Minibinder design against a betaproteobacterial guanylate cyclase domain-containing protein

The target was a guanylate cyclase domain-containing protein from unclassified Betaproteobacteria.

Target sequence: MLYAELRNFTRLSDVLEPAKVLQLANEFFELTARMVGAQKGKTLAVQNDTMLAILGGAGQALKAAQEVQREFAPVGERWKDEYGLPAAAALGVHVGEAVLGMAGPPGAQQLVALGDCVSIAERLVHRARAGEIVLSADMMKALGPAAGTLGAKPLPPLDLGHRRPALPIYGILLETRLDFT

Starting binder sequence: NKERILSILRRADRIKTMEWDNGEIQYLVKLDGEFYHIIREGDDYIAYKAELRPTGYLFPAELL

Co-folded model of the target and the binder:
């Protein structure tokens, strides 16, 4: 499960024409979908400033997330230069089981993913800072020895509530352009 | 170590400040020849000792 969120979407919506905001949001969604597709993943949902995707394995999910951050960072800096507001991707990545199926009324059915792992992935992206990939402990375990090469840093654990143990989480923060001009 | 991070933030030269719609603030700062990337969310702080790359990007190398 990969959740992608566009940071500063609300601020961009406040200062730009709606058609321009839609164009910018679609630039983010199209870029994200390309990186997911390059890892043979599938985009499930797009809503406002967020996008949900599934991928066949932890390595594929991580690679897609890294490529989104690498490819979107210069785009976000260009938006700052053009519109005066920075934009960035924030990403949450988790591995777990989900049920895929068509849900909704006749004539408006959509492919959805249901399961605890979907809720967890959404919570991870909400913990992600601008330019950050947040990974669950489950992701780090699924990546195995390769996880040791990520430079991922432990973050305060995610509170799952209902007397469940807190979930250990890890962050990969992208390098940032300095403003020298 | 919030007090250490606050001391750095108060004393450092601010190079870049980024404010995000979720209330998050990120600071790129320089103090005593060292670069730092500091993230504030409300009263919570996380900081990295950072490295300036030849590309002009600041890489967050070490969590404080």

All structures and outcomes described here were predicted by computation, and none was measured.

Round 1 made I46T in the binder's fourth strand, and predicted binding was much better. The isoleucine had only grazed target R129, L155 and P156. The threonine just brushed R129, while binder Y48 gained a hydrogen bond to that arginine. A smaller, polar neighbour may have suited its charged group better. I46T was carried forward.

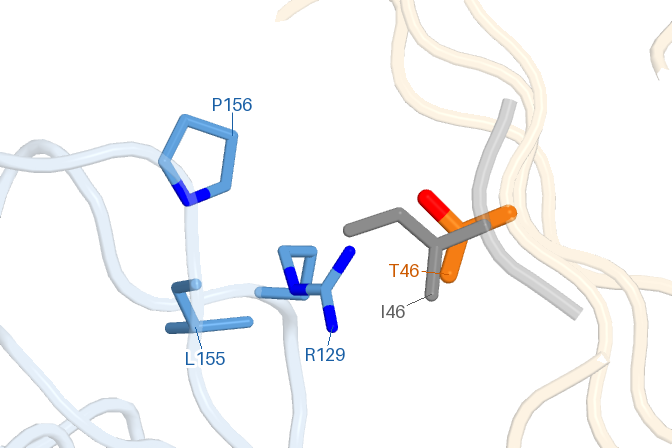
I46T, with the old side chain in gray, the new one in orange, and target R129, L155 and P156 in blue. Each close-up shows one of several predicted models, with close polar atoms joined by dashes; the discussion ignores those that don't recur across predictions.

Round 2 tried W20F in the first strand, and its effect on predicted binding was neutral. The tryptophan had rested against target R7, N8, P86, A87, A88 and A130, and phenylalanine kept all but A87. Binder M18 gained contact with target P86, while binder D21 lost a hydrogen bond to the backbone of target N8. The smaller ring seemed sufficient, but the change was not kept.

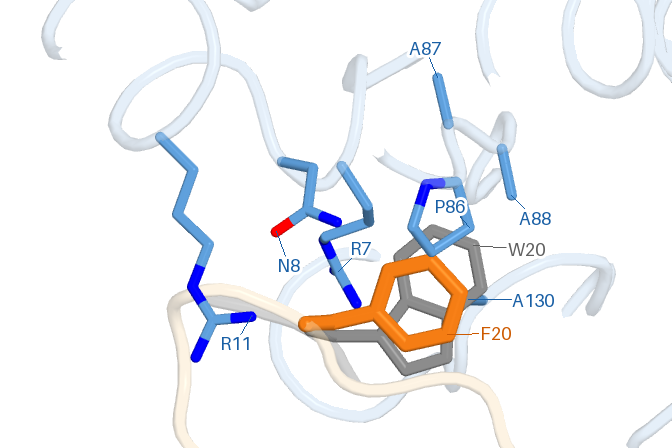
W20F near target R7, N8, P86, A87, A88 and A130.

In round 3, the W20F+Y57K variant was predicted to bind far worse than the best design so far. Binder Y57, in the fifth strand, had lain against target E175, T176 and R177, and lysine lost T176. Binder K16 also lost its salt bridge with target D179 and its hydrogen bond to the R177 backbone. Since W20F alone had been neutral, the loss pointed to Y57K, perhaps because the flat ring had steadied this target loop.

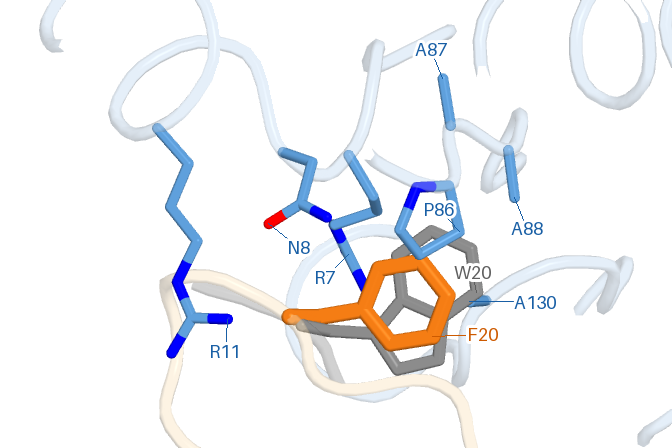
The W20F change of round 3, near target R7, N8, P86 and A130.

Round 4 made E24F in the second strand, and predicted affinity sank far below that of the best design so far. The glutamate had leaned on target R129 and hydrogen-bonded to the backbone of A130. The variant could not be placed reliably on the target, possibly because a bulky nonpolar ring could neither make that bond nor complement the arginine's charge.

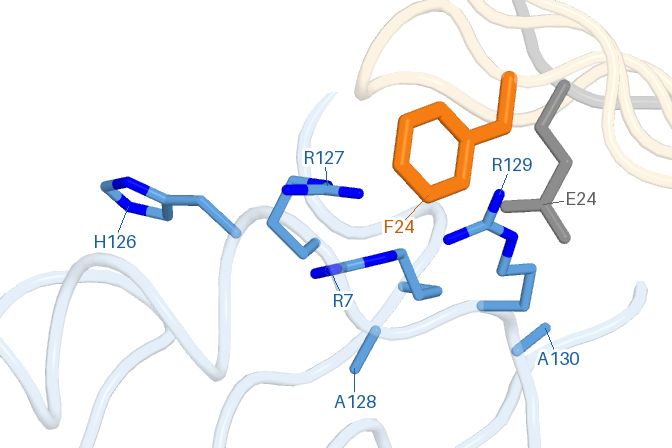
E24F beside target R127, A128, R129 and A130.

Round 5 combined R53H+Y57H, which pushed predicted binding sharply downward. Binder R53, in the fourth strand, had only skimmed target E175, while binder Y57 had covered target E175 through R177. No dependable complex emerged, and the loss could not be assigned to either change alone.

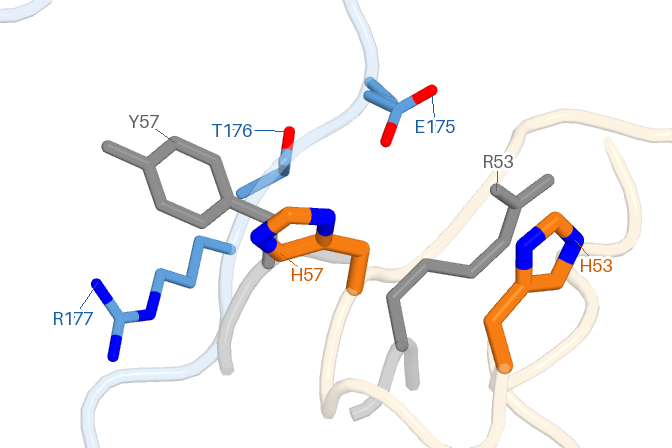
R53H+Y57H with target E175, T176 and R177.

Round 6 introduced P60S in the fifth strand, and the modelled interaction lost much of its strength. Proline had nestled against target L173 and E175, whereas with serine the binder's position was uncertain. The ring probably supplied both a nonpolar surface for the leucine and a stiff local backbone.

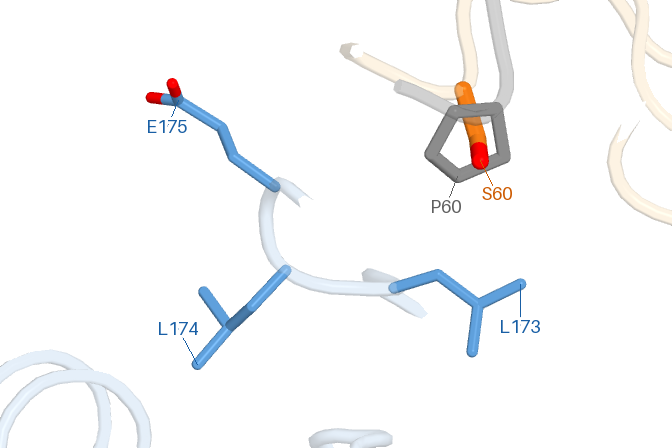
P60S beside target L173, L174 and E175.

Round 7 made N22H in a binder loop, and the prediction was, in a word, better. Asparagine had made only glancing contact with target R7, and histidine had no consistent partner on the target, so the contacts did not explain the gain. N22H joined I46T in the best design so far.

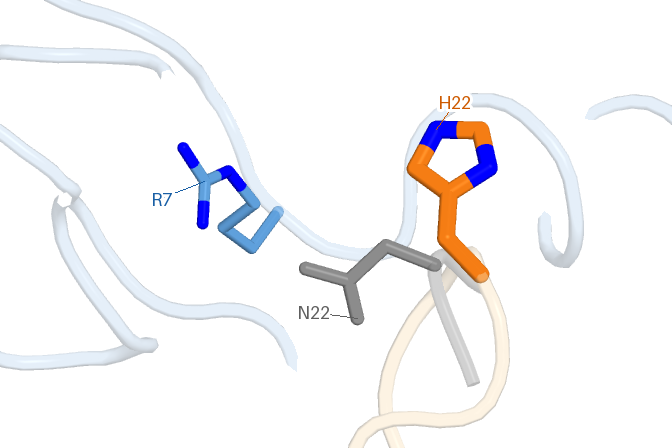
N22H near target R7.

Round 8 tried E19D in the first strand, and the effect was a reduction in predicted binding. Aspartate kept the backbone hydrogen bonds to target N8 and R11 but lost glutamate's salt bridge with R11, which sat in a helix. With the charge unchanged, the shorter side chain presumably lacked the reach.

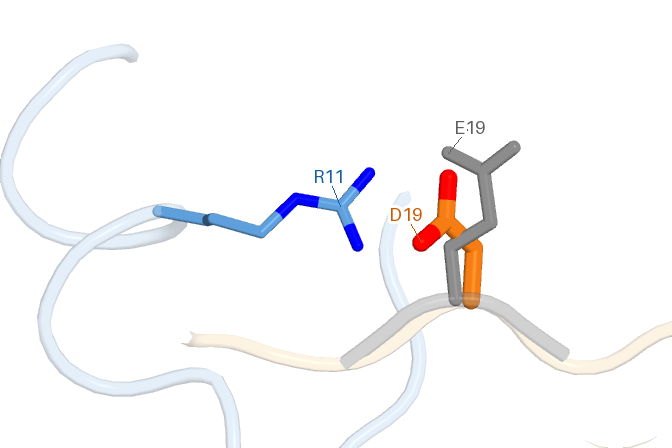
E19D with target R11.

For round 9's E24W+L52V variant, the interface was predicted to bind far worse. Binder E24 had engaged target R129 and A130, and binder L52, in the fourth strand, had touched target L178. The variant found no reliable placement. Round 4 suggested that an aromatic ring at position 24 could account for this, leaving the role of L52V unknown.

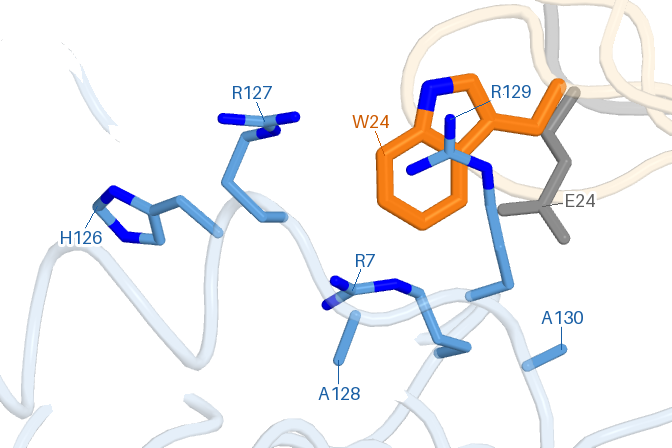
E24W beside target R127, A128, R129 and A130.

Round 10 made R53A, and predicted affinity fell far below that of the best design so far. The binding arrangement became uncertain, which the arginine's marginal contact with target E175 did not readily explain. Its positive charge may have mattered near that glutamate, a reading that also fitted the histidine in round 5.

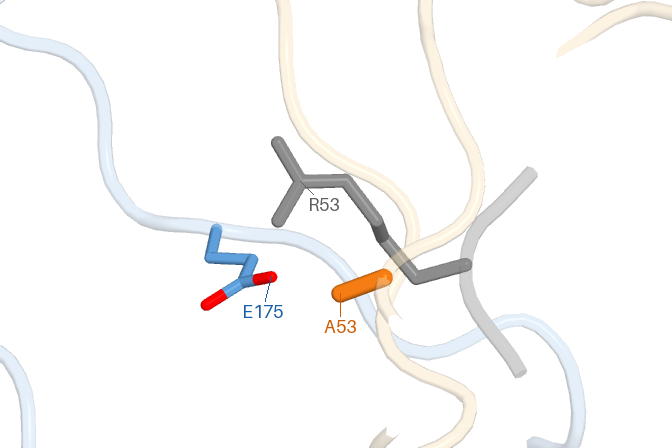
R53A near target E175.

Round 11 paired I15H+M18N in the first strand, which moved predicted binding downward. Binder I15 had sat against target L178 and F180, but histidine only grazed F180. At binder position 18, asparagine exchanged methionine's contact with target T176 for contact with P86 and a hydrogen bond to K80. Binder K16 also ended up near target K80. Lost nonpolar contact and repulsion between the lysines may have outweighed the new bond, although neither change was tested alone.

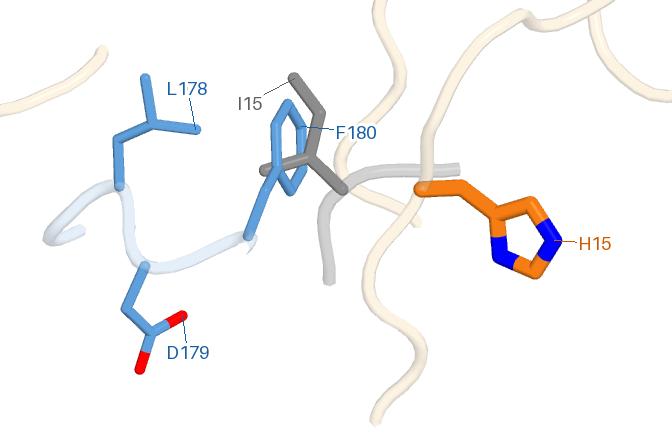
I15H with target L178, D179 and F180.

Round 12 introduced I39Q in the third strand, and the computed interaction weakened greatly. Isoleucine had pressed against target R129 and L173, and the variant gave no trustworthy arrangement. A polar amide was probably a poor match for the leucine and the arginine's hydrocarbon stem.

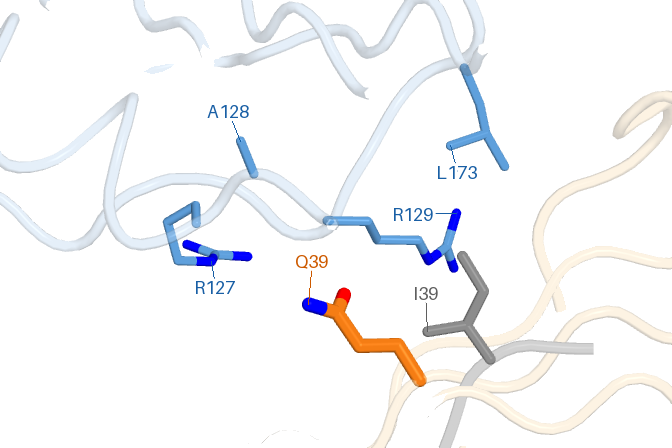
I39Q beside target R127, A128, R129 and L173.

Round 13 combined K16Q+W20F, and predicted binding came out better. Binder K16 had formed a salt bridge with target E77. Glutamine gave that up, kept the hydrogen bond to the backbone of target R177, added bonds to the backbone and side chain of D179, and reached F180. Binder F20 gained target R7 and lost A88.

Elsewhere, binder R14 and K30 settled against target F180, and binder M18 against target P86. Binder I15 and L52 left target L178, and binder E19 lost its backbone bond to target R11. The glutamine's hydrogen bonds were a plausible source of the gain, but K16Q was never tested alone, and W20F had been tested alone only in an earlier design. Both changes were carried forward.

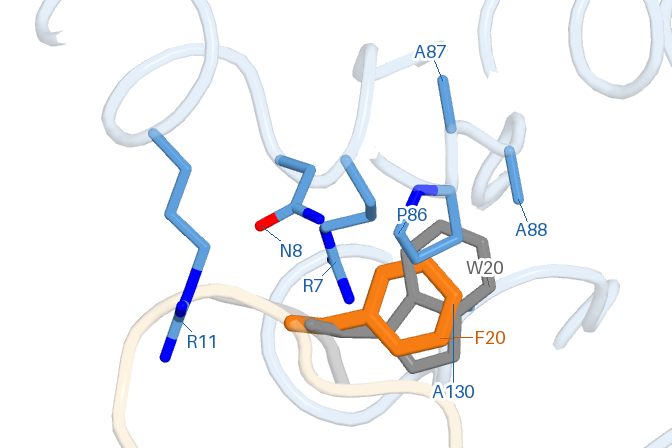
The W20F change of round 13, near target R7, N8, P86, A87, A88 and A130.

Round 14 tried K30F in the second strand, with a neutral effect on predicted binding. Phenylalanine lay against target F180 as lysine had, while binder Q16 lost a hydrogen bond to target D179. The lysine's hydrocarbon stem may already have provided enough contact, and K30 stayed.

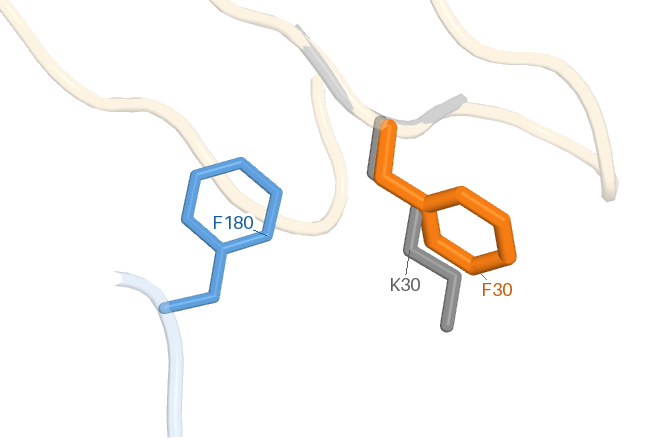
K30F with target F180.

In round 15, the F20T variant was predicted to bind far worse. The ring had fitted among target R7, N8, P86, A87 and A130, and without it the binder could not be positioned with confidence. Since tryptophan and phenylalanine had both served here, threonine was probably too small and polar to fill the site.

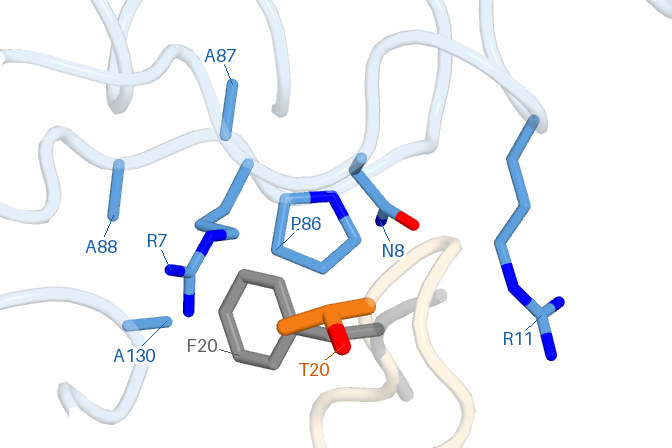
F20T, laid onto the earlier design's pose, with target R7, N8, P86, A87 and A130.

Round 16 made R14K+F59S, and expected affinity dropped far below that of the best design so far. In the first strand, lysine lost arginine's hold on target F180, and in the fifth, serine scarcely reached target E175, where phenylalanine had rested. The binder shifted, and its Q16 lost contact with target F180 along with hydrogen bonds to D179 and the R177 backbone. Either change, or both, may have loosened the grip on this loop.

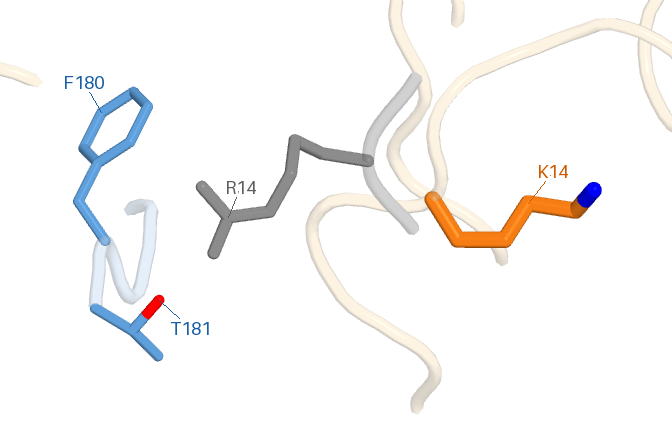
R14K near target F180 and T181.

The best design overall came from round 13 and carried K16Q+W20F+N22H+I46T. It was predicted to bind far better than the starting binder, with a confidently modelled interface.

Final binder sequence: NKERILSILRRADRIQTMEFDHGEIQYLVKLDGEFYHIIREGDDYTAYKAELRPTGYLFPAELL

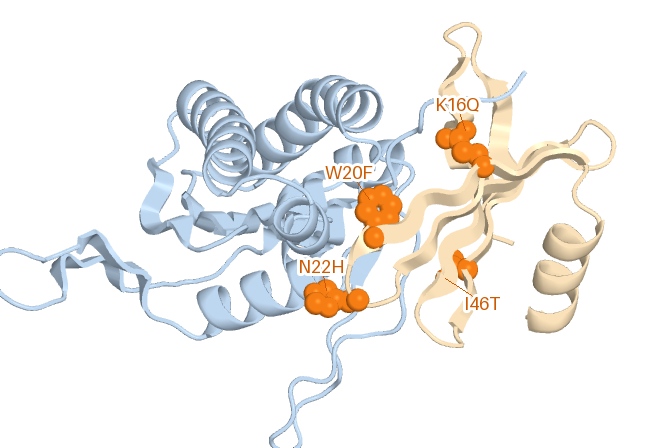
The whole final complex, with the target in pale blue, the binder in pale orange, and side chains that differ from the start as orange spheres.

Taken together, the predictions favored an aromatic residue at binder position 20, facing target N8, P86 and A130. Beside it they favored glutamate at 19, long enough to reach target R11, while binder D21, never varied, hydrogen-bonded to the backbone of target N8 through R11. Around target R129 and L173, they favored a binder with glutamate at 24, nonpolar isoleucine at 39, proline at 60 and small, polar threonine at 46. In the final model, binder T46 and Y48 both hydrogen-bonded to that arginine.

Along the target loop from E175 to F180, the favored binder made backbone hydrogen bonds through G56 and L58. It supported them with tyrosine at 57, hydrogen-bonding glutamine at 16, and arginine at 53, which formed a salt bridge with target E175 in the final model. The predictions argued against an aromatic ring at 24, a shorter acid at 19, polar replacements at 20, 39 or 60, and the removal of R53 or Y57. They also disfavored I15H+M18N and R14K+F59S, each judged only as a pair.